Reshaping a nanobody against TonB

The surface this nanobody covers on the energy transducer TonB from Nitrospira is largely helical. One helix displays greasy side chains alongside acidic and polar ones, and a neighbouring helix and loop extend the patch. Structures and outcomes here are all computed, so the effects on binding are plausible forecasts, not measurements.

The target: MPSIRESIRLVNRPTPRAREAIVSRILHADYGWLAEMLFAKVEQSKRYPTFAKSRRWQGNVMLQAVIHEDGSISDITIVTPSGHSILDLDAVALLEQASPVQLKYPLGQSHVVVHIPIGYRLE

The starting nanobody: QVQLVESGGGLVQAGGSLRLSCAASGRISDINFYGWFRQAQGKEREFVATITRISGIAYYTNSVKGRFTISRDDATNTVYLQMNSLKPEDTAIYYCAAMRRGYLGDFLDSSYYSYWGQGTQVTVSS

Folding the sequences together gives this model.
């Protein structure tokens, strides 16, 4: 499966001032820490839903969410459904349970909007 | 630790509408999903609809899609089931249920729901 770290993308961009622009670019350039924190929190709860597994349903769900400076996650929406509503809802619940995350570094603004892929694959 | 109380059931003619309410109290932060199940006389309890507590994203059984709408109000911790275009086969006792955080079992399966209301009767006459 592709690394969740490389899949998470910032949807909104801060309006930088000179000094804040340097810090903001560094934070954007190194989203690895945020991707790693989200991946770890999601993987703690991730289970293949039994009904979907028995039907051999697979797919990728793309979620959009708001990550706040206090680490809370809100406004979770399905950007691209997997093709199976059960997988889509499981993905939403996984991300909801990851809230709040303990941010390793500041976001540089009150919140960021991210796209988060969650994959369901059978071996 | 969570109590669920349904209301809004009753007798309605086919084609009519009814709105069920489910007031949740106690440790609401312990809830992942709210759900509605129903049990007709002589039948197994069946899944109707579910909604994620925080994001409000819903899923419905096929027989109610387009007719029923589940929703929630975080300010009052109340879950609703708006039932439109009711049919005699919708006659059942309707139960509000909630699934605990920390376990993401199948939200279609009633055995994964830890909290249940007492049920409210919905009767749809021809």

Numbering runs sequentially along each chain, not by an antibody scheme. Each variant is built on the best design so far and compared with it.

What does R to K at position 101, in the binder's CDR3 loop, do? Prediction: computed binding holds about level. Lysine still rests against target Q97 but lacks arginine's hydrogen bond to that residue's backbone, which suggests the bond is dispensable. R101 stays.

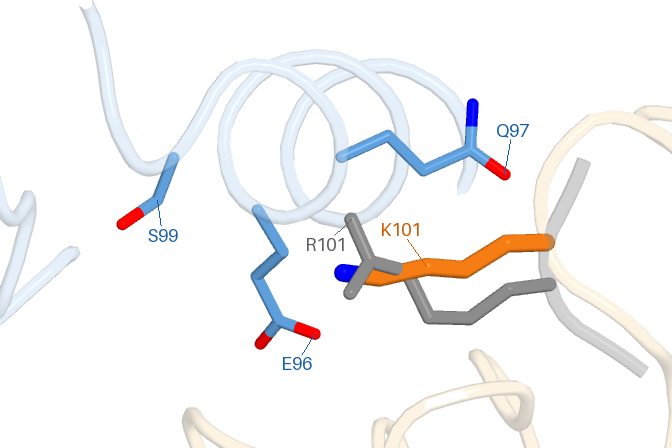
R to K at position 101 near target E96, Q97 and S99, with the old side chain gray, the new one orange and target residues blue. These views use one predicted model apiece and draw its polar contacts as dashes; the text goes by what most predictions agree on, which may be fewer bonds.

How about S to Y at position 55 with I to W at position 57, both in CDR2? Prediction: the variant is far less likely to bind, by the model. Binder S55 hydrogen-bonds to target E96, and binder I57 lies against the target's hydrophobic I78, L89 and V92. With the aromatics, the model finds no reliable placement. Crowding is plausible, though either substitution could be responsible.

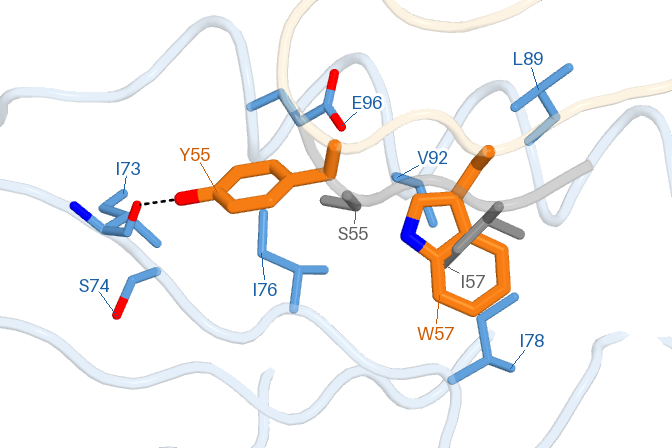
S to Y at position 55 and I to W at position 57, with target I78, L89, V92 and E96.

What follows from A to W at position 58, in CDR2, plus D to T at position 106, in CDR3? Prediction: computed binding drops sharply. Binder A58 has no lasting target contact, whereas binder D106 hydrogen-bonds to target T50 and the backbone of F51. The variant's binding mode is uncertain, so lost bonds and added bulk cannot be told apart.

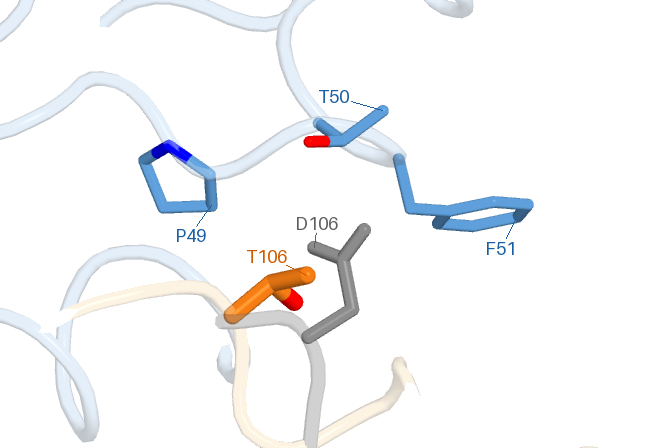
D to T at position 106 beside target P49, T50 and F51.

And S to R at position 55 with G to D at position 102, in CDR3? Prediction: binding becomes much less likely, by the model. Binder S55 and G102 hydrogen-bond through their backbones to target E96 and Q97, respectively. Such close approaches may leave little room for larger residues, but no dependable pose emerges to confirm it. The starting design remains in place.

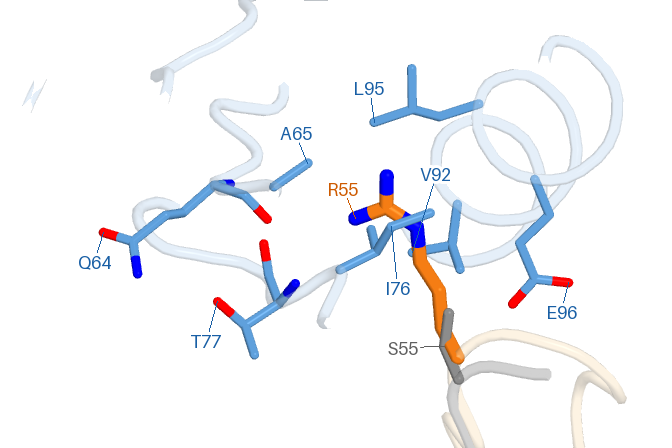
S to R at position 55, with the variant laid onto the earlier design's pose near target I76, V92 and E96.

What happens with N to L at position 32, in CDR1? Prediction: computed binding goes up. Asparagine only brushes target E96 and Q97, and leucine brushes those and A93. Binder R101 gains a hydrogen bond to the backbone of target E96, while binder L104 loses its packing against Q97. Leucine may better suit the helix's nonpolar atoms, although such light contacts explain little. This becomes the best design so far.

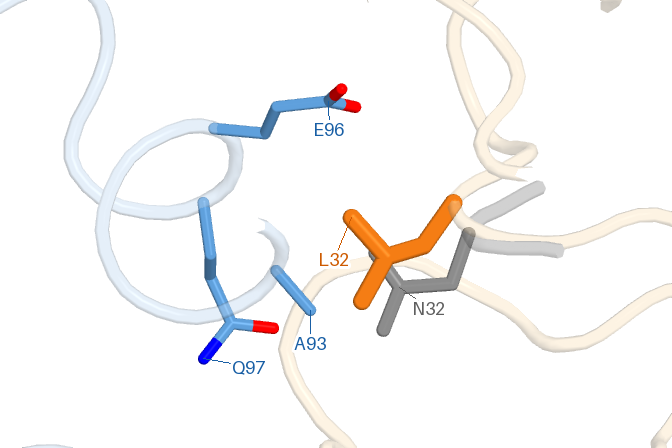
N to L at position 32 near target A93, E96 and Q97.

How does F to L at position 107, in CDR3, fare? Prediction: computed binding falls steeply. Phenylalanine spans target I86 and L89, while leucine reaches only L89, and binder T52 loses its hydrogen bond to target E96. The larger ring appears to cover this greasy patch better, and it is retained.

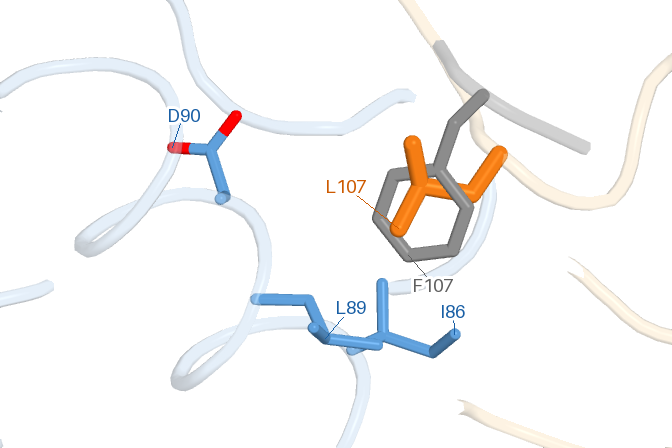
F to L at position 107 beside target I86, L89 and D90.

What about Y to F at position 59, in CDR2, with L to F at position 104, in CDR3? Prediction: the pair is less likely to bind, by the model. Binder residue 59 meets target S85 and I86 with or without its hydroxyl. At 104, leucine's contact with target A93 and L94 gives way to a ring against A93 and the acidic D90. That may be a poorer match, but neither substitution is tested alone.

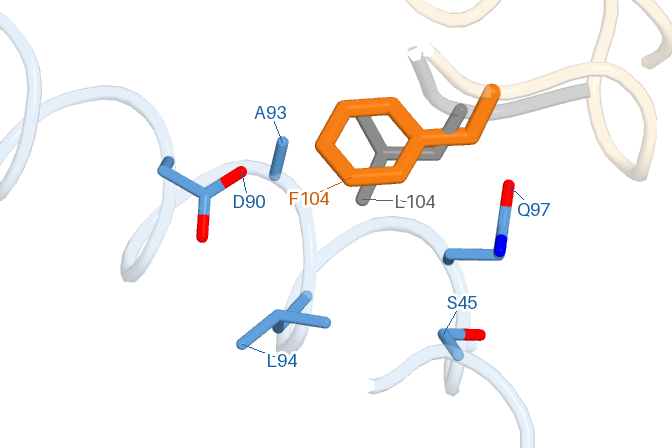
L to F at position 104 among target D90, A93, L94 and Q97.

What does S to R at position 55 do by itself? Prediction: computed binding goes down by a wide margin. Serine bonds to target E96 through both side chain and backbone. Arginine might seem a natural partner for glutamate, yet the model cannot place the binder with confidence. Every variant replacing this serine fares badly, suggesting that compact size matters more here than opposite charge.

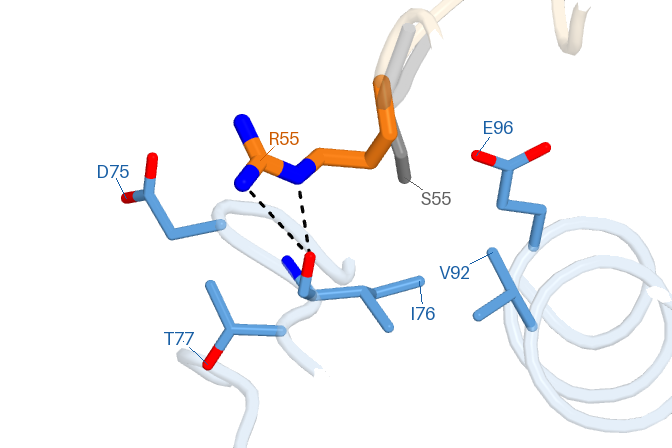
S to R at position 55 near target I76, V92 and E96.

What comes of F to L at position 107 with L to I at position 108, its CDR3 neighbour? Prediction: computed binding goes down. Binder L107 again misses target I86, while isoleucine preserves leucine's contact with target F51. Binder F33 and T52 leave target L89 as Y59 settles against it, and binder G102 loses its bond to target Q97. The contacts do not explain why the decline is milder than with L107 alone. Neither substitution is kept.

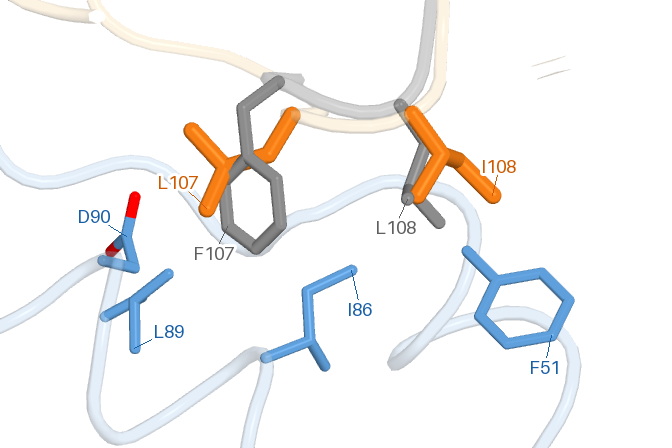
F to L at position 107 and L to I at position 108, with target F51, I86 and L89.

How do F to M at position 33, in CDR1, and I to K at position 54, in CDR2, play out? Prediction: this variant is more likely to bind, by the model. Methionine keeps the contact with target L89 but not A93. Lysine lies against target E96, as isoleucine does, and adds a backbone hydrogen bond to it. Its positive charge may also suit the glutamate. Binder L32 now packs against E96, and binder Y103 bonds to target Q97. Credit cannot be divided, and both substitutions carry forward.

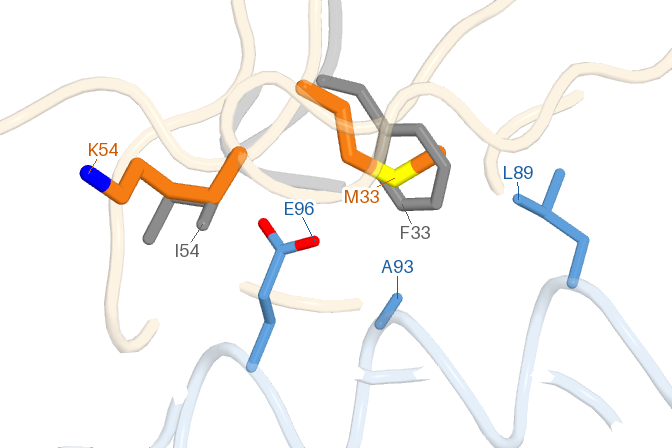
F to M at position 33 and I to K at position 54, with target L89, A93 and E96.

What about L to N at position 32 with K to R at position 54? Prediction: computed binding declines. Asparagine swaps leucine's packing on target E96 and Q97 for a hydrogen bond to Q97. Arginine keeps the backbone bond to E96 but stops packing there, reaching instead to the backbone of target I73. The new bonds seem not to repay the lost packing.

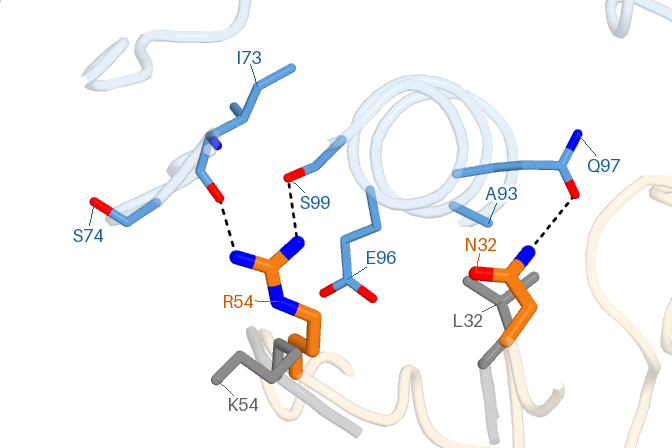
L to N at position 32 and K to R at position 54, with target I73, E96 and Q97.

What is the effect of R to E at position 53, in CDR2, with L to T at position 104? Prediction: there is little change in computed binding. Binder R53 only grazes target E96, and glutamate puts a like charge nearby. Threonine gives up leucine's packing on target R47, A93 and L94, scarcely reaching S45 and R47. Binder Y103 gains contacts with target D90 and A93, perhaps compensating. The pair is set aside.

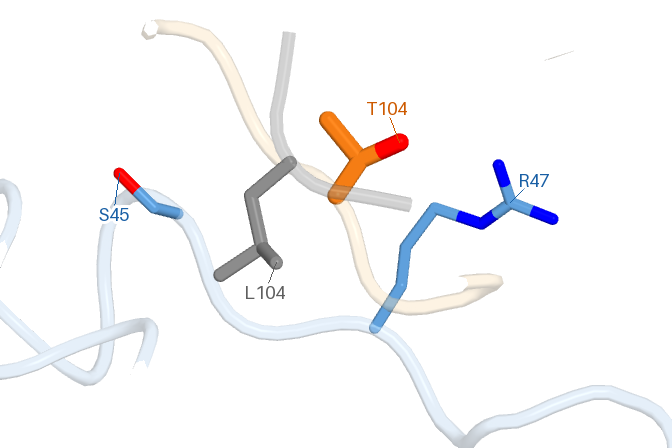
L to T at position 104 near target S45 and R47, with the old binder laid onto the new pose.

And I to M at position 57 with Y to A at position 59? Prediction: the variant is about as likely to bind, by the model. Methionine keeps isoleucine's contacts with target L89 and V92 and adds I78, while alanine surrenders tyrosine's packing on target S85 and I86. Gain and loss may cancel, or both may be minor. The best design so far stands.

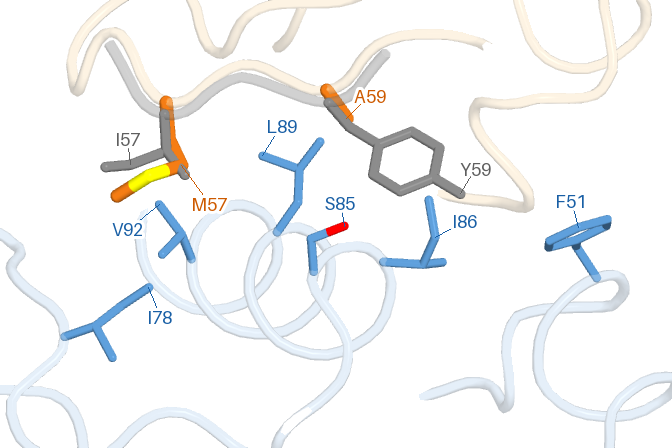
I to M at position 57 and Y to A at position 59, with target I78, S85, I86, L89 and V92.

What results from L to Q at position 32 with K to I at position 54? Prediction: computed binding drops a long way. Glutamine trades packing on target E96 and Q97 for a hydrogen bond to the backbone of A93. Isoleucine still touches E96 but lacks lysine's backbone bond and charge. Both substitutions plausibly loosen the hold around E96, and neither is adopted.

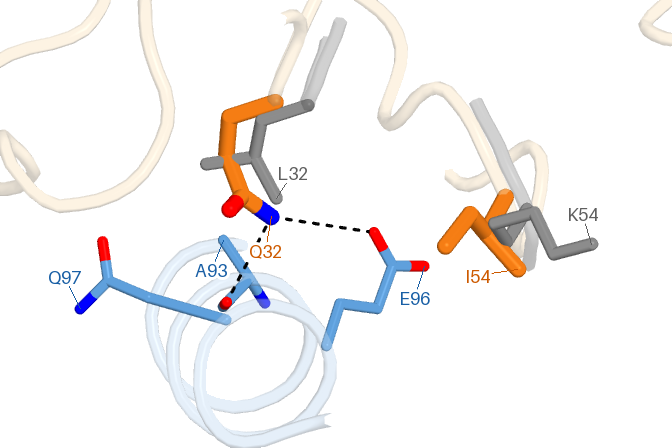
L to Q at position 32 and K to I at position 54, with target A93, E96 and Q97.

How about R to T at position 53 with D to E at position 106? Prediction: computed binding is essentially unchanged. Binder residue 53 stays at the fringe of target E96. Binder D106 now only skims the target, and the longer glutamate hydrogen-bonds to target T50. Binder Y103 again engages target D90 and A93, but binder M33 loses target L89 and binder L104 loses A93, possibly offsetting the gains. Nothing carries forward.

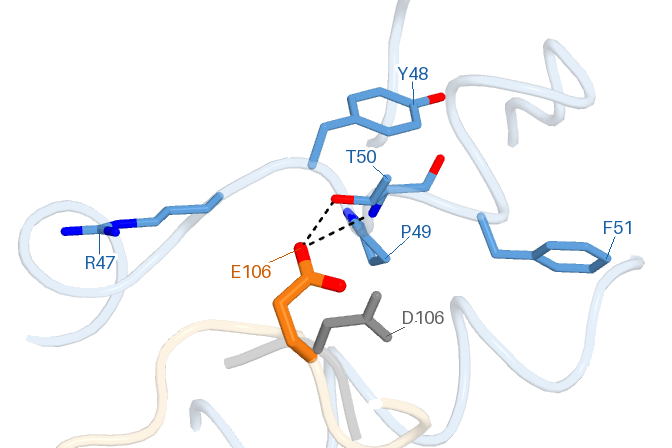
D to E at position 106 near target R47, T50 and F51.

What do I to T at position 28, in CDR1, and L to R at position 104 bring? Prediction: binding becomes more likely, by the model. Binder residue 28 makes no steady target contact either way. Arginine leaves leucine's site on target A93 and L94, lies against S45 and forms a backbone hydrogen bond with R47, despite their like charges. Binder Y103 engages target D90 and A93, but it also does so in variants with no net gain, so the cause is unsettled. Both substitutions are kept.

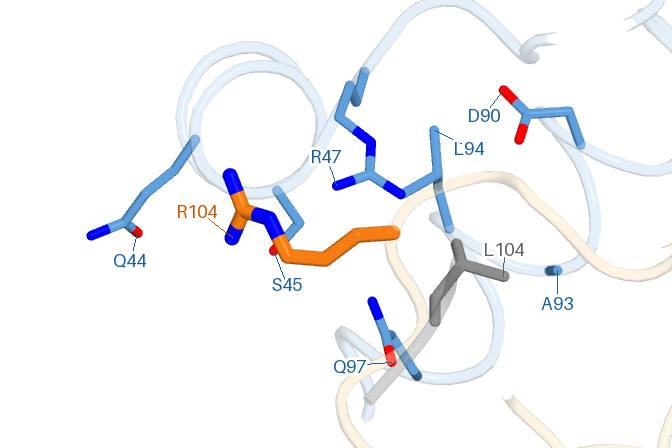
L to R at position 104 among target S45, R47, D90, A93 and L94.

That variant is the best overall, carrying T28, L32, M33, K54 and R104. It has a confidently modelled interface and is far more likely to bind than the starting nanobody, by the model.

The final design: QVQLVESGGGLVQAGGSLRLSCAASGRTSDILMYGWFRQAQGKEREFVATITRKSGIAYYTNSVKGRFTISRDDATNTVYLQMNSLKPEDTAIYYCAAMRRGYRGDFLDSSYYSYWGQGTQVTVSS

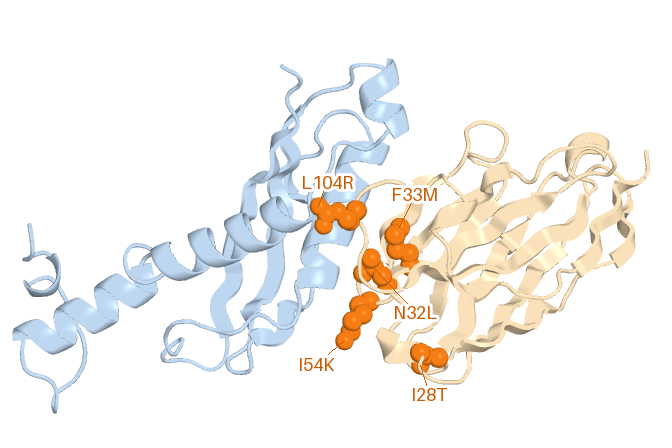
The whole final complex, with the target pale blue, the binder pale orange and side chains that differ from the start as orange spheres.

For this target, the predictions favor hydrophobic cover over its I86, L89 and V92: an aromatic F at binder position 107, I or M at 57, and M at 33, with binder L108 against target F51. Around target E96 and Q97, they favor L at binder position 32, K at 54 and a small hydrogen-bonding S at 55, with binder G102 and Y103 bonding through their backbones. Binder Y103 also pairs with target D90, while an acid at binder position 106 meets target T50 and, in the final design, forms a salt bridge with R47 near binder R104. Positions 53 and 101 on the binder look more forgiving. The predictions argue against bulk at 55, shrinking 107 to leucine, and trading the packing at 32 for a polar side chain.